Designing a Minibinder Against a DUF4326 Domain-Containing Protein

A surface made mostly of loops and rich in arginine and lysine poses an awkward chemical problem. These side chains end in positive charges but have greasy stems, and here they lie among prolines, tryptophans and backbone groups. A partner must replace the water it strips from the polar atoms while fitting the nonpolar ones. Our target, a DUF4326 domain-containing protein, presents such a site, and we compare variants of a 71-residue minibinder against it.

The target sequence: MKPVRVQLSRKKGWKLPPNTVSVARPGRWGNPFSVAPDAVPGTPVGTRYTAMPSVAEAVAAYRRWLEASPEGQQLAAQAREALRGKNLSCWCPLDGPCHAEVLLDIANR

The starting binder: GPSRNPAFGVSEAQWAEYERLQEEYINLAADYNDEIVPDVSVAEYEAMSLPDLRALVRLIRRRAEEVARRQ

Computed backbone of the complex, before any changes:
Amino acid sequence: MKPVRVQLSRKKGWKLPPNTVSVARPGRWGNPFSVAPDAVPGTPVGTRYTAMPSVAEAVAAYRRWLEASPEGQQLAAQAREALRGKNLSCWCPLDGPCHAEVLLDIANR
Amino acid sequence: GPSRNPAFGVSEAQWAEYERLQEEYINLAADYNDEIVPDVSVAEYEAMSLPDLRALVRLIRRRAEEVARRQ
Repeated sequence: MKPVRVQLSRKKGWKLPPNTVSVARPGRWGNPFSVAPDAVPGTPVGTRYTAMPSVAEAVAAYRRWLEASPEGQQLAAQAREALRGKNLSCWCPLDGPCHAEVLLDIANR
Repeated sequence: GPSRNPAFGVSEAQWAEYERLQEEYINLAADYNDEIVPDVSVAEYEAMSLPDLRALVRLIRRRAEEVARRQ
């Protein structure tokens, strides 16, 4: 079966499916490009994140960073090893953009 | 030797701890949701430092133990 996105939930009785890895913040796979609509895009938010105006722009920036930067390329290599064949979960609605789609694409090439 | 991600200032050991704590949070929240999860939004959870996450998981673990004793 092909790996898919999974939406995390805090509803009673919900369980993480087997063969599923969380890619949500604050873990290693979390998107360092974060929605902060009141900040200047591209500026820091806290110690770990870069402000973006929307989820879609944050996801696009994550893809560019993974492809173009030395640090991002190292993380992409780690993703191919650790996440290949795994479902990837995050809080994002399944019908909207999520960095989990970028990681699915990169890890399963 | 220790590894480090210069973009984030987080060592490989720190990443492993984030990942372990996040997995524990997800599993405990799924099992005990209404009784143990503190009033922390998803956004607040996603912004947590490693010390914050340690404290959160310690609290949730204690509450889960209390719930299990009542069952």

However plausible they look, all structures and binding effects here are computed predictions, not measurements. Each trial makes one substitution in the incumbent, the best design so far, and is judged against it.

Trial 1 is Asn33Gly, and the predicted association with the target is strongly favored over that of the starting design. In a binder loop, Asn33 rests against target Lys12, which glycine hardly reaches. Binder Ile26 gains contact with target Trp91, while binder Glu19 loses a salt bridge and Gln22 its hydrogen bonds. These exchanges do not explain the gain; glycine may allow a more comfortable backbone turn. Gly33 is carried forward.

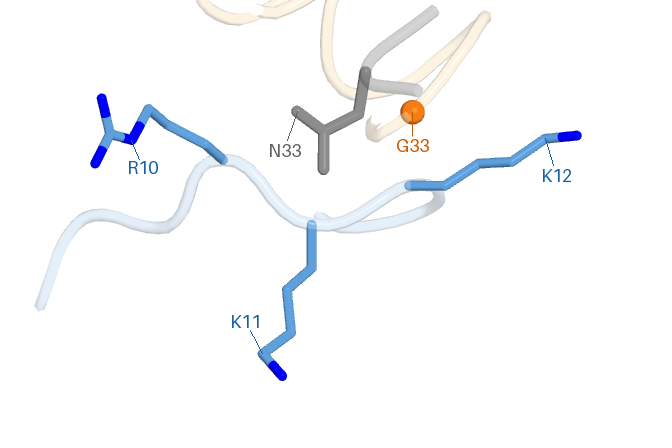
Asn33Gly beside target Arg10, Lys11 and Lys12, with the old side chain gray, the new one orange and target residues blue. These views use one predicted model apiece and draw its polar contacts as dashes; the text counts only contacts that most of the models share.

Trial 2 puts Asn5Leu in the binder, which is predicted to be on par with the incumbent. Both side chains lie against target Glu71 from a binder loop, suggesting that this contact does not depend on the amide. Asn5 stays.

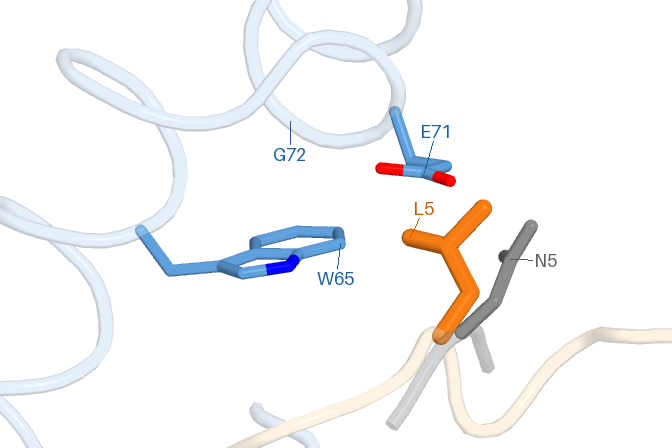
Asn5Leu with target Trp65, Glu71 and Gly72.

For the Ser41Glu variant of trial 3, the computed strength of binding shrinks. Binder Ser41 only grazes target Arg10, and glutamate finds no lasting partner. Binder Glu19 and Gln22 actually gain polar contacts, so the cause may lie within the binder. A serine just ahead of a helix, as this one precedes the second, often caps it by hydrogen bonding to the backbone.

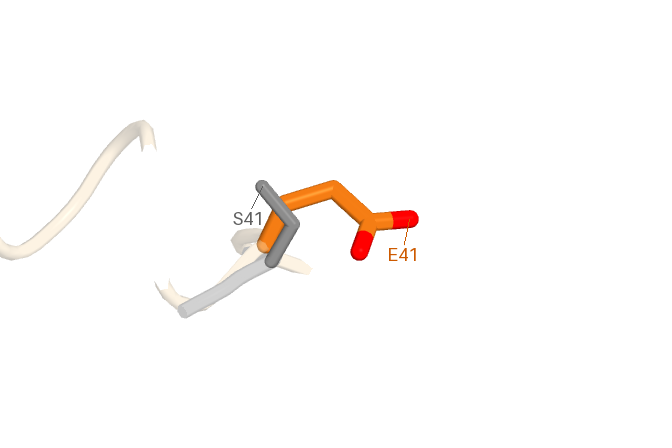
Ser41Glu, with no target residue near enough to draw.

In trial 4, introducing Met48Ile sharply lowers the predicted affinity. The binder's loop methionine brushes target Pro26 and Arg48, whereas isoleucine settles against Pro26. Elsewhere, binder Glu19 engages target Arg28, but binder Ile26 loses target Trp14 and Trp91, and binder Ala29 loses target Arg10. The branched side chain may buy its local contact at the expense of packing along the first helix.

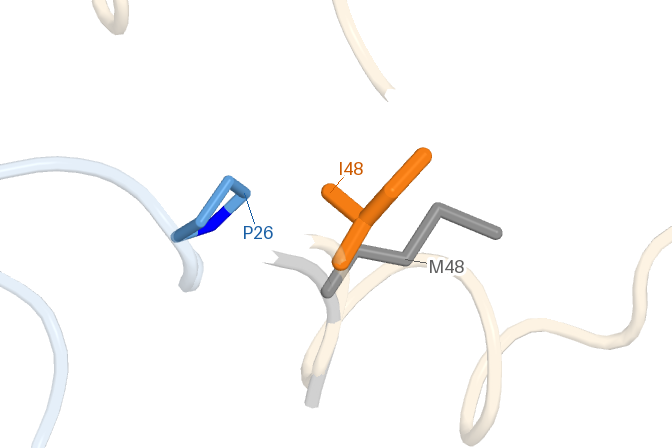
Met48Ile beside target Pro26.

The Gln22Tyr variant of trial 5 is expected to bind much worse. From the binder's first helix, Gln22 skims the target loop from Ala24 to Gly27. Tyrosine presses against target Ser22 and hydrogen bonds to it, but the binder shifts, parting its Tyr25 from target Trp91 and its Ala29 from target Arg10. The ring seems too bulky for the original fit.

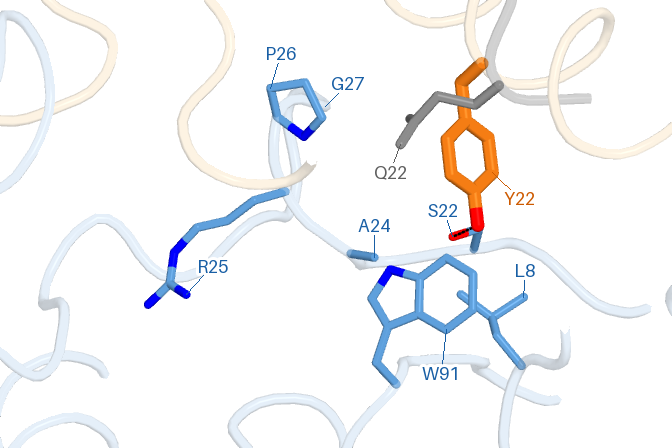
Gln22Tyr with target Leu8, Ser22, Ala24 to Gly27, and Trp91.

Under Glu12Leu, in trial 6, modelled binding is far worse. Glu12, in the binder's first helix, forms a salt bridge with target Arg28. Leucine has no charge to offer and scarcely meets the arginine. With no other contact changing, the lost ion pair is the likely cause.

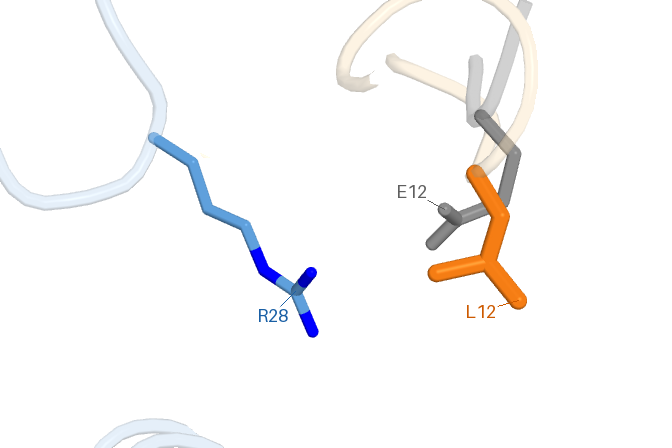
Glu12Leu beside target Arg28.

For the binder carrying Trp15Leu, in trial 7, predicted association is strongly disfavored relative to the incumbent. The indole extends from the first helix across target Gly27 and Arg28, while leucine reaches only Arg28. The binder moves, and its Tyr18 loses a hydrogen bond to target Arg48. Hydrophobicity alone appears insufficient here: a broad, flat ring can cover a glycine and an arginine together.

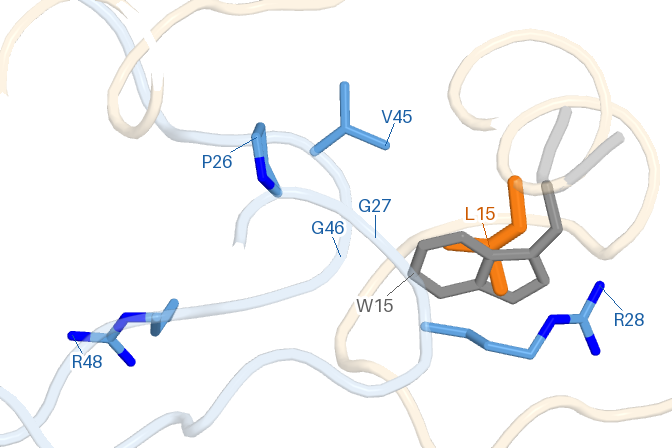
Trp15Leu among target Pro26, Gly27, Arg28, Val45, Gly46 and Arg48.

Trial 8, Arg4Met, gives a binder predicted to match the incumbent. The binder's loop arginine hydrogen bonds to the backbone of target Thr47, whereas methionine makes only glancing contact with target Arg48 and Tyr49. The bond may be worth little because water can satisfy the same groups. Arg4 stays.

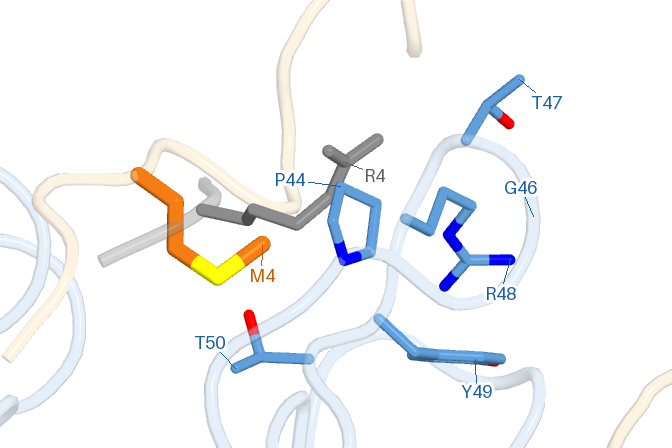
Arg4Met with target Pro44 and Gly46 to Thr50.

For the Gly33Tyr variant of trial 9, the computed strength of binding falls steeply. Where glycine hardly meets target Lys12, tyrosine lies against target Arg10, and binder Tyr25 and Ala29 both lose their packing on that arginine. Contacts gained elsewhere do not compensate. Since glycine outranks both asparagine and tyrosine, this loop position seems best served by having no side chain.

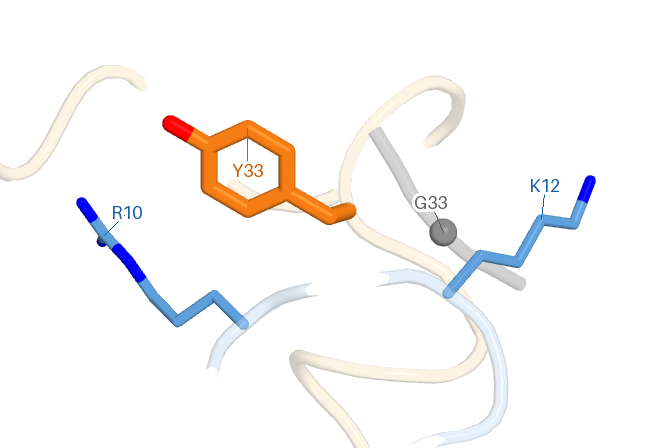
Gly33Tyr beside target Arg10 and Lys12.

In trial 10, introducing Glu46Leu greatly lowers the predicted affinity. From the binder's second helix, Glu46 pairs with the charge of target Arg25, packs against that arginine and target Trp91, and has a backbone hydrogen bond with target Tyr49. The leucine variant cannot be placed reliably on the target, so its contacts are unknown. Losing the charge plausibly removes an anchor.

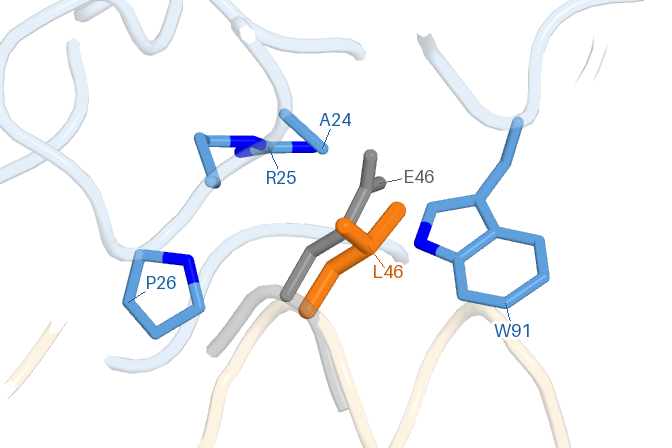
Glu46Leu with target Ala24, Arg25, Pro26 and Trp91.

The Val42Asp variant of trial 11 is expected to bind worse. Val42, in the binder's second helix, sits against target Trp91. Aspartate instead forms a salt bridge with target Arg10, and the backbone of binder Val40 loses its hydrogen bond to that arginine. Even on a basic surface, a new ion pair apparently need not repay the contacts it displaces.

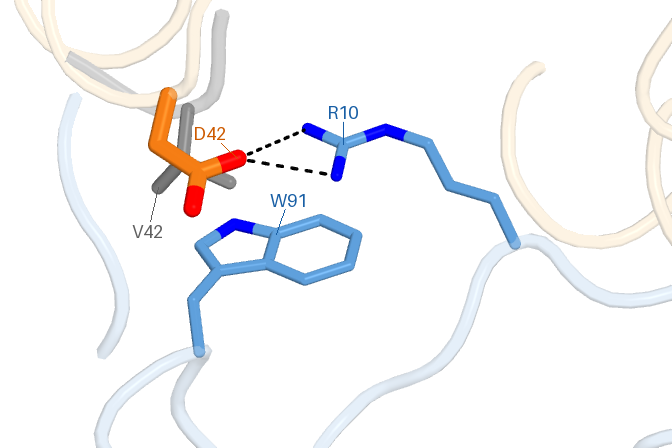
Val42Asp with target Arg10 and Trp91.

Under Gln22Trp, in trial 12, modelled binding is far worse. Tryptophan replaces the light touch of glutamine with packing against target Leu8, Leu16 and Ser22. The binder shifts and picks up other contacts, but its Tyr25 and Ile26 leave target Trp91, and its Tyr18 loses the bond to target Arg48. As with tyrosine, a large ring here seems to lever the helix out of place.

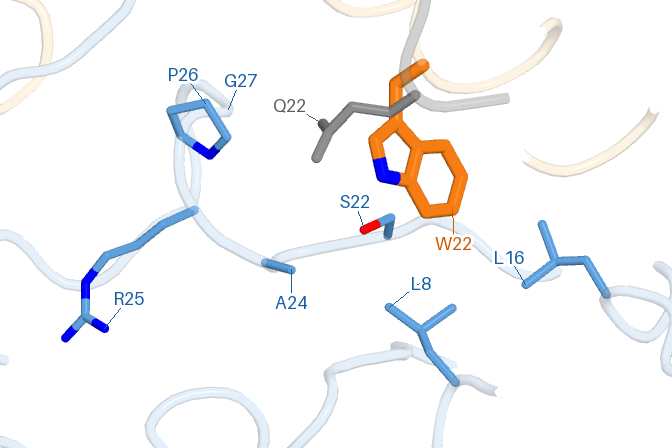
Gln22Trp with target Leu8, Leu16, Ser22 and Ala24 to Gly27.

For the binder carrying Ala29Asp, in trial 13, predicted association is heavily disfavored. The alanine methyl, on the first helix, tucks against target Arg10. An acid might seem a natural partner, but this variant yields no trustworthy model of the complex. Perhaps the space is too tight for a carboxylate and the water it prefers to keep.

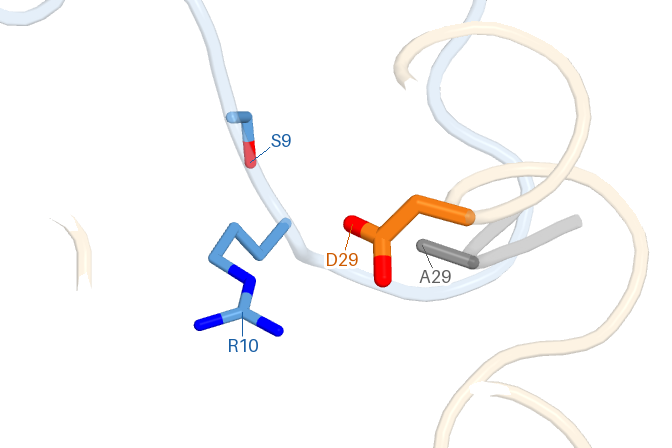
Ala29Asp beside target Ser9 and Arg10.

Trial 14, Ser41Ala, is predicted to give a much poorer binder than the incumbent. The faint contact with target Arg10 disappears, while binder Gln22 and Ile26 gain contacts, so the interface does not account for the drop. Alanine and glutamate both lack the serine hydroxyl, which fits the proposed role in capping the second helix.

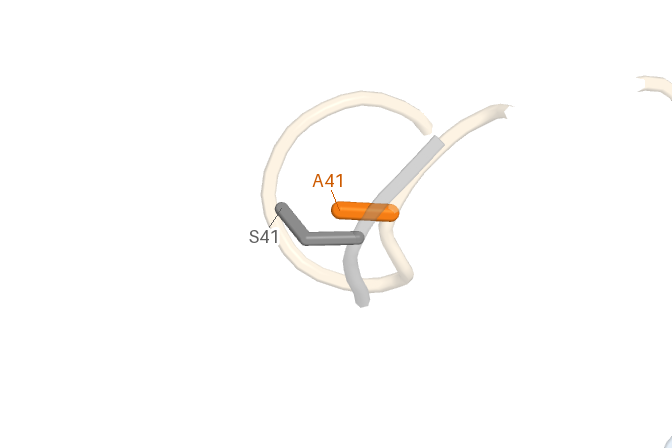
Ser41Ala, with no target residue close enough to show.

For the Asp31Phe variant of trial 15, the computed strength of binding declines. Asp31, on the binder's first helix, forms a salt bridge with target Lys15, whereas phenylalanine merely grazes target Lys12. Binder Ile26 trades target Trp91 for Leu8, and binder Glu19 and Gln22 gain polar contacts. These changes apparently fail to replace the charge pair.

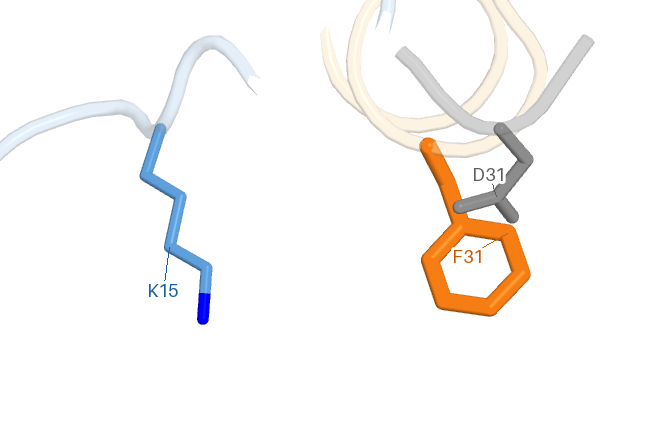
Asp31Phe beside target Lys15.

In trial 16, introducing Ala30Gly raises the predicted affinity. Ala30, in the binder's first helix, touches target Lys15 and shares a backbone-to-backbone hydrogen bond with target Gly13. Glycine gives up the lysine contact but keeps the bond, and binder Ile26 gains packing against target Leu8. Although glycine usually destabilizes helices, removing the methyl may let this one sit better against the target loop. Gly30 joins Gly33 in the incumbent.

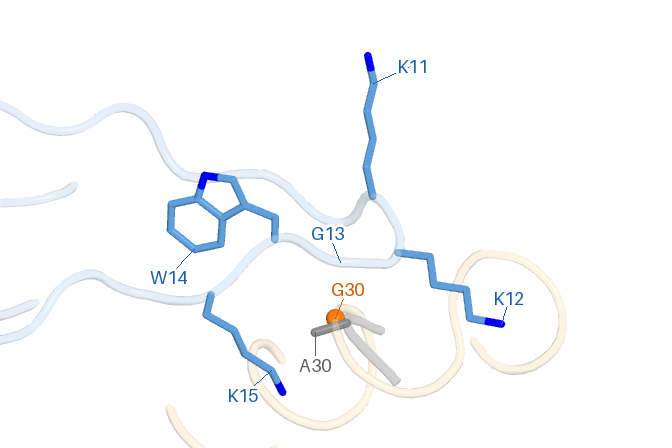
Ala30Gly with target Lys11, Lys12, Gly13, Trp14 and Lys15.

The Asn5Pro variant of trial 17 is expected to bind about as well as the new incumbent. Binder Asn5 now only brushes target Trp65 and Glu71, and proline makes no persistent contact. With leucine also tolerated, this side chain appears to contribute little. Asn5 again stays.

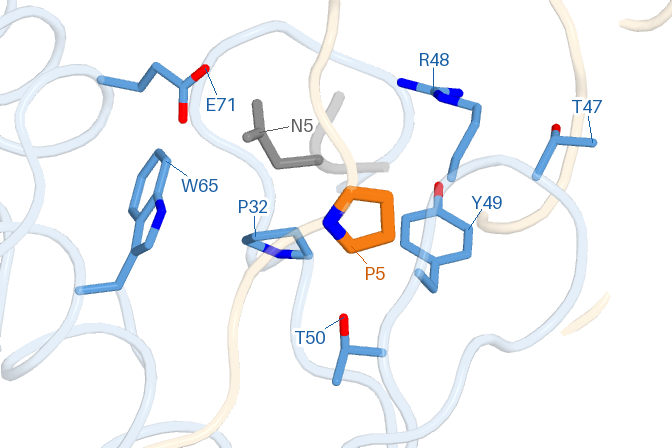
Asn5Pro with target Pro32, Thr47 to Thr50, Trp65 and Glu71.

Under Val37Leu, in trial 18, modelled binding is better. Both residues make only slight contact with target Arg10 from a binder loop, so the contacts do not explain the improvement. Leucine might suit the loop's shape or the binder's internal packing. Leu37 is carried forward.

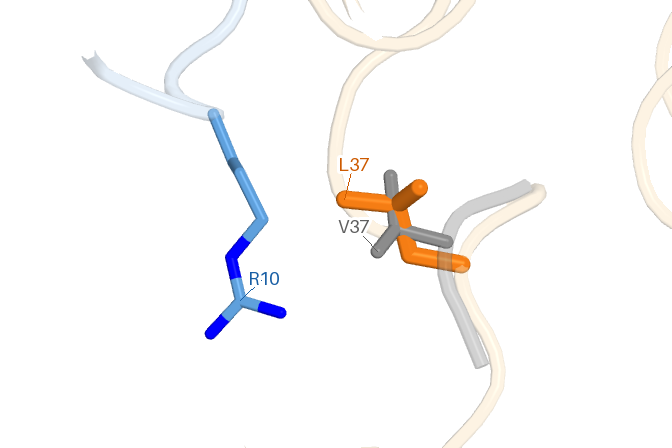
Val37Leu beside target Arg10.

For the binder carrying Asn27Glu, in trial 19, predicted association is on par with the incumbent. At this first-helix position, a marginal contact with target Lys15 becomes a backbone hydrogen bond, with no salt bridge. Binder Arg4 gains packing on target Thr47 and Arg48, while binder Pro6 loses target Trp65. The changes may simply offset each other, and Asn27 stays.

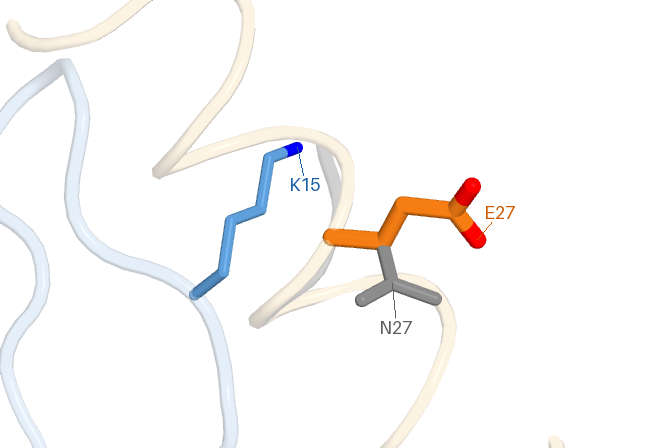
Asn27Glu beside target Lys15.

The best design overall combines Ala30Gly, Asn33Gly and Val37Leu. It ranks far above the start, and its interface is predicted with confidence.

Its sequence: GPSRNPAFGVSEAQWAEYERLQEEYINLAGDYGDEILPDVSVAEYEAMSLPDLRALVRLIRRRAEEVARRQ

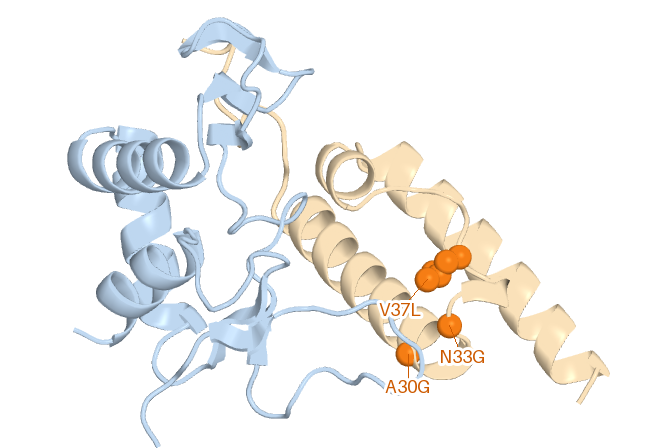
The final complex, with the target pale blue, the binder pale orange and side chains that differ from the start as orange spheres.

What does this target want? The predictions favor acids at particular places: binder Glu12, Asp31 and Glu46, facing target Arg28, Lys15 and Arg25 respectively. They also favor a broad aromatic at binder position 15, a small nonpolar residue at 29 against target Arg10, and valine at 42 against target Trp91. Binder Tyr18, Tyr25, Ile26 and Tyr45 supply further packing in the model, though no trial varies them.

Around these contacts, the predictions favor binder residues whose side chains do little at the interface or are absent altogether: glycine at 30 and 33, leucine at 37, serine at 41 and methionine at 48. Positions 4, 5 and 27 tolerate the substitutions tried. The models argue against large rings at 22 or 33, removing the paired acids, and adding aspartate at 29 or 42 merely because a target arginine is near.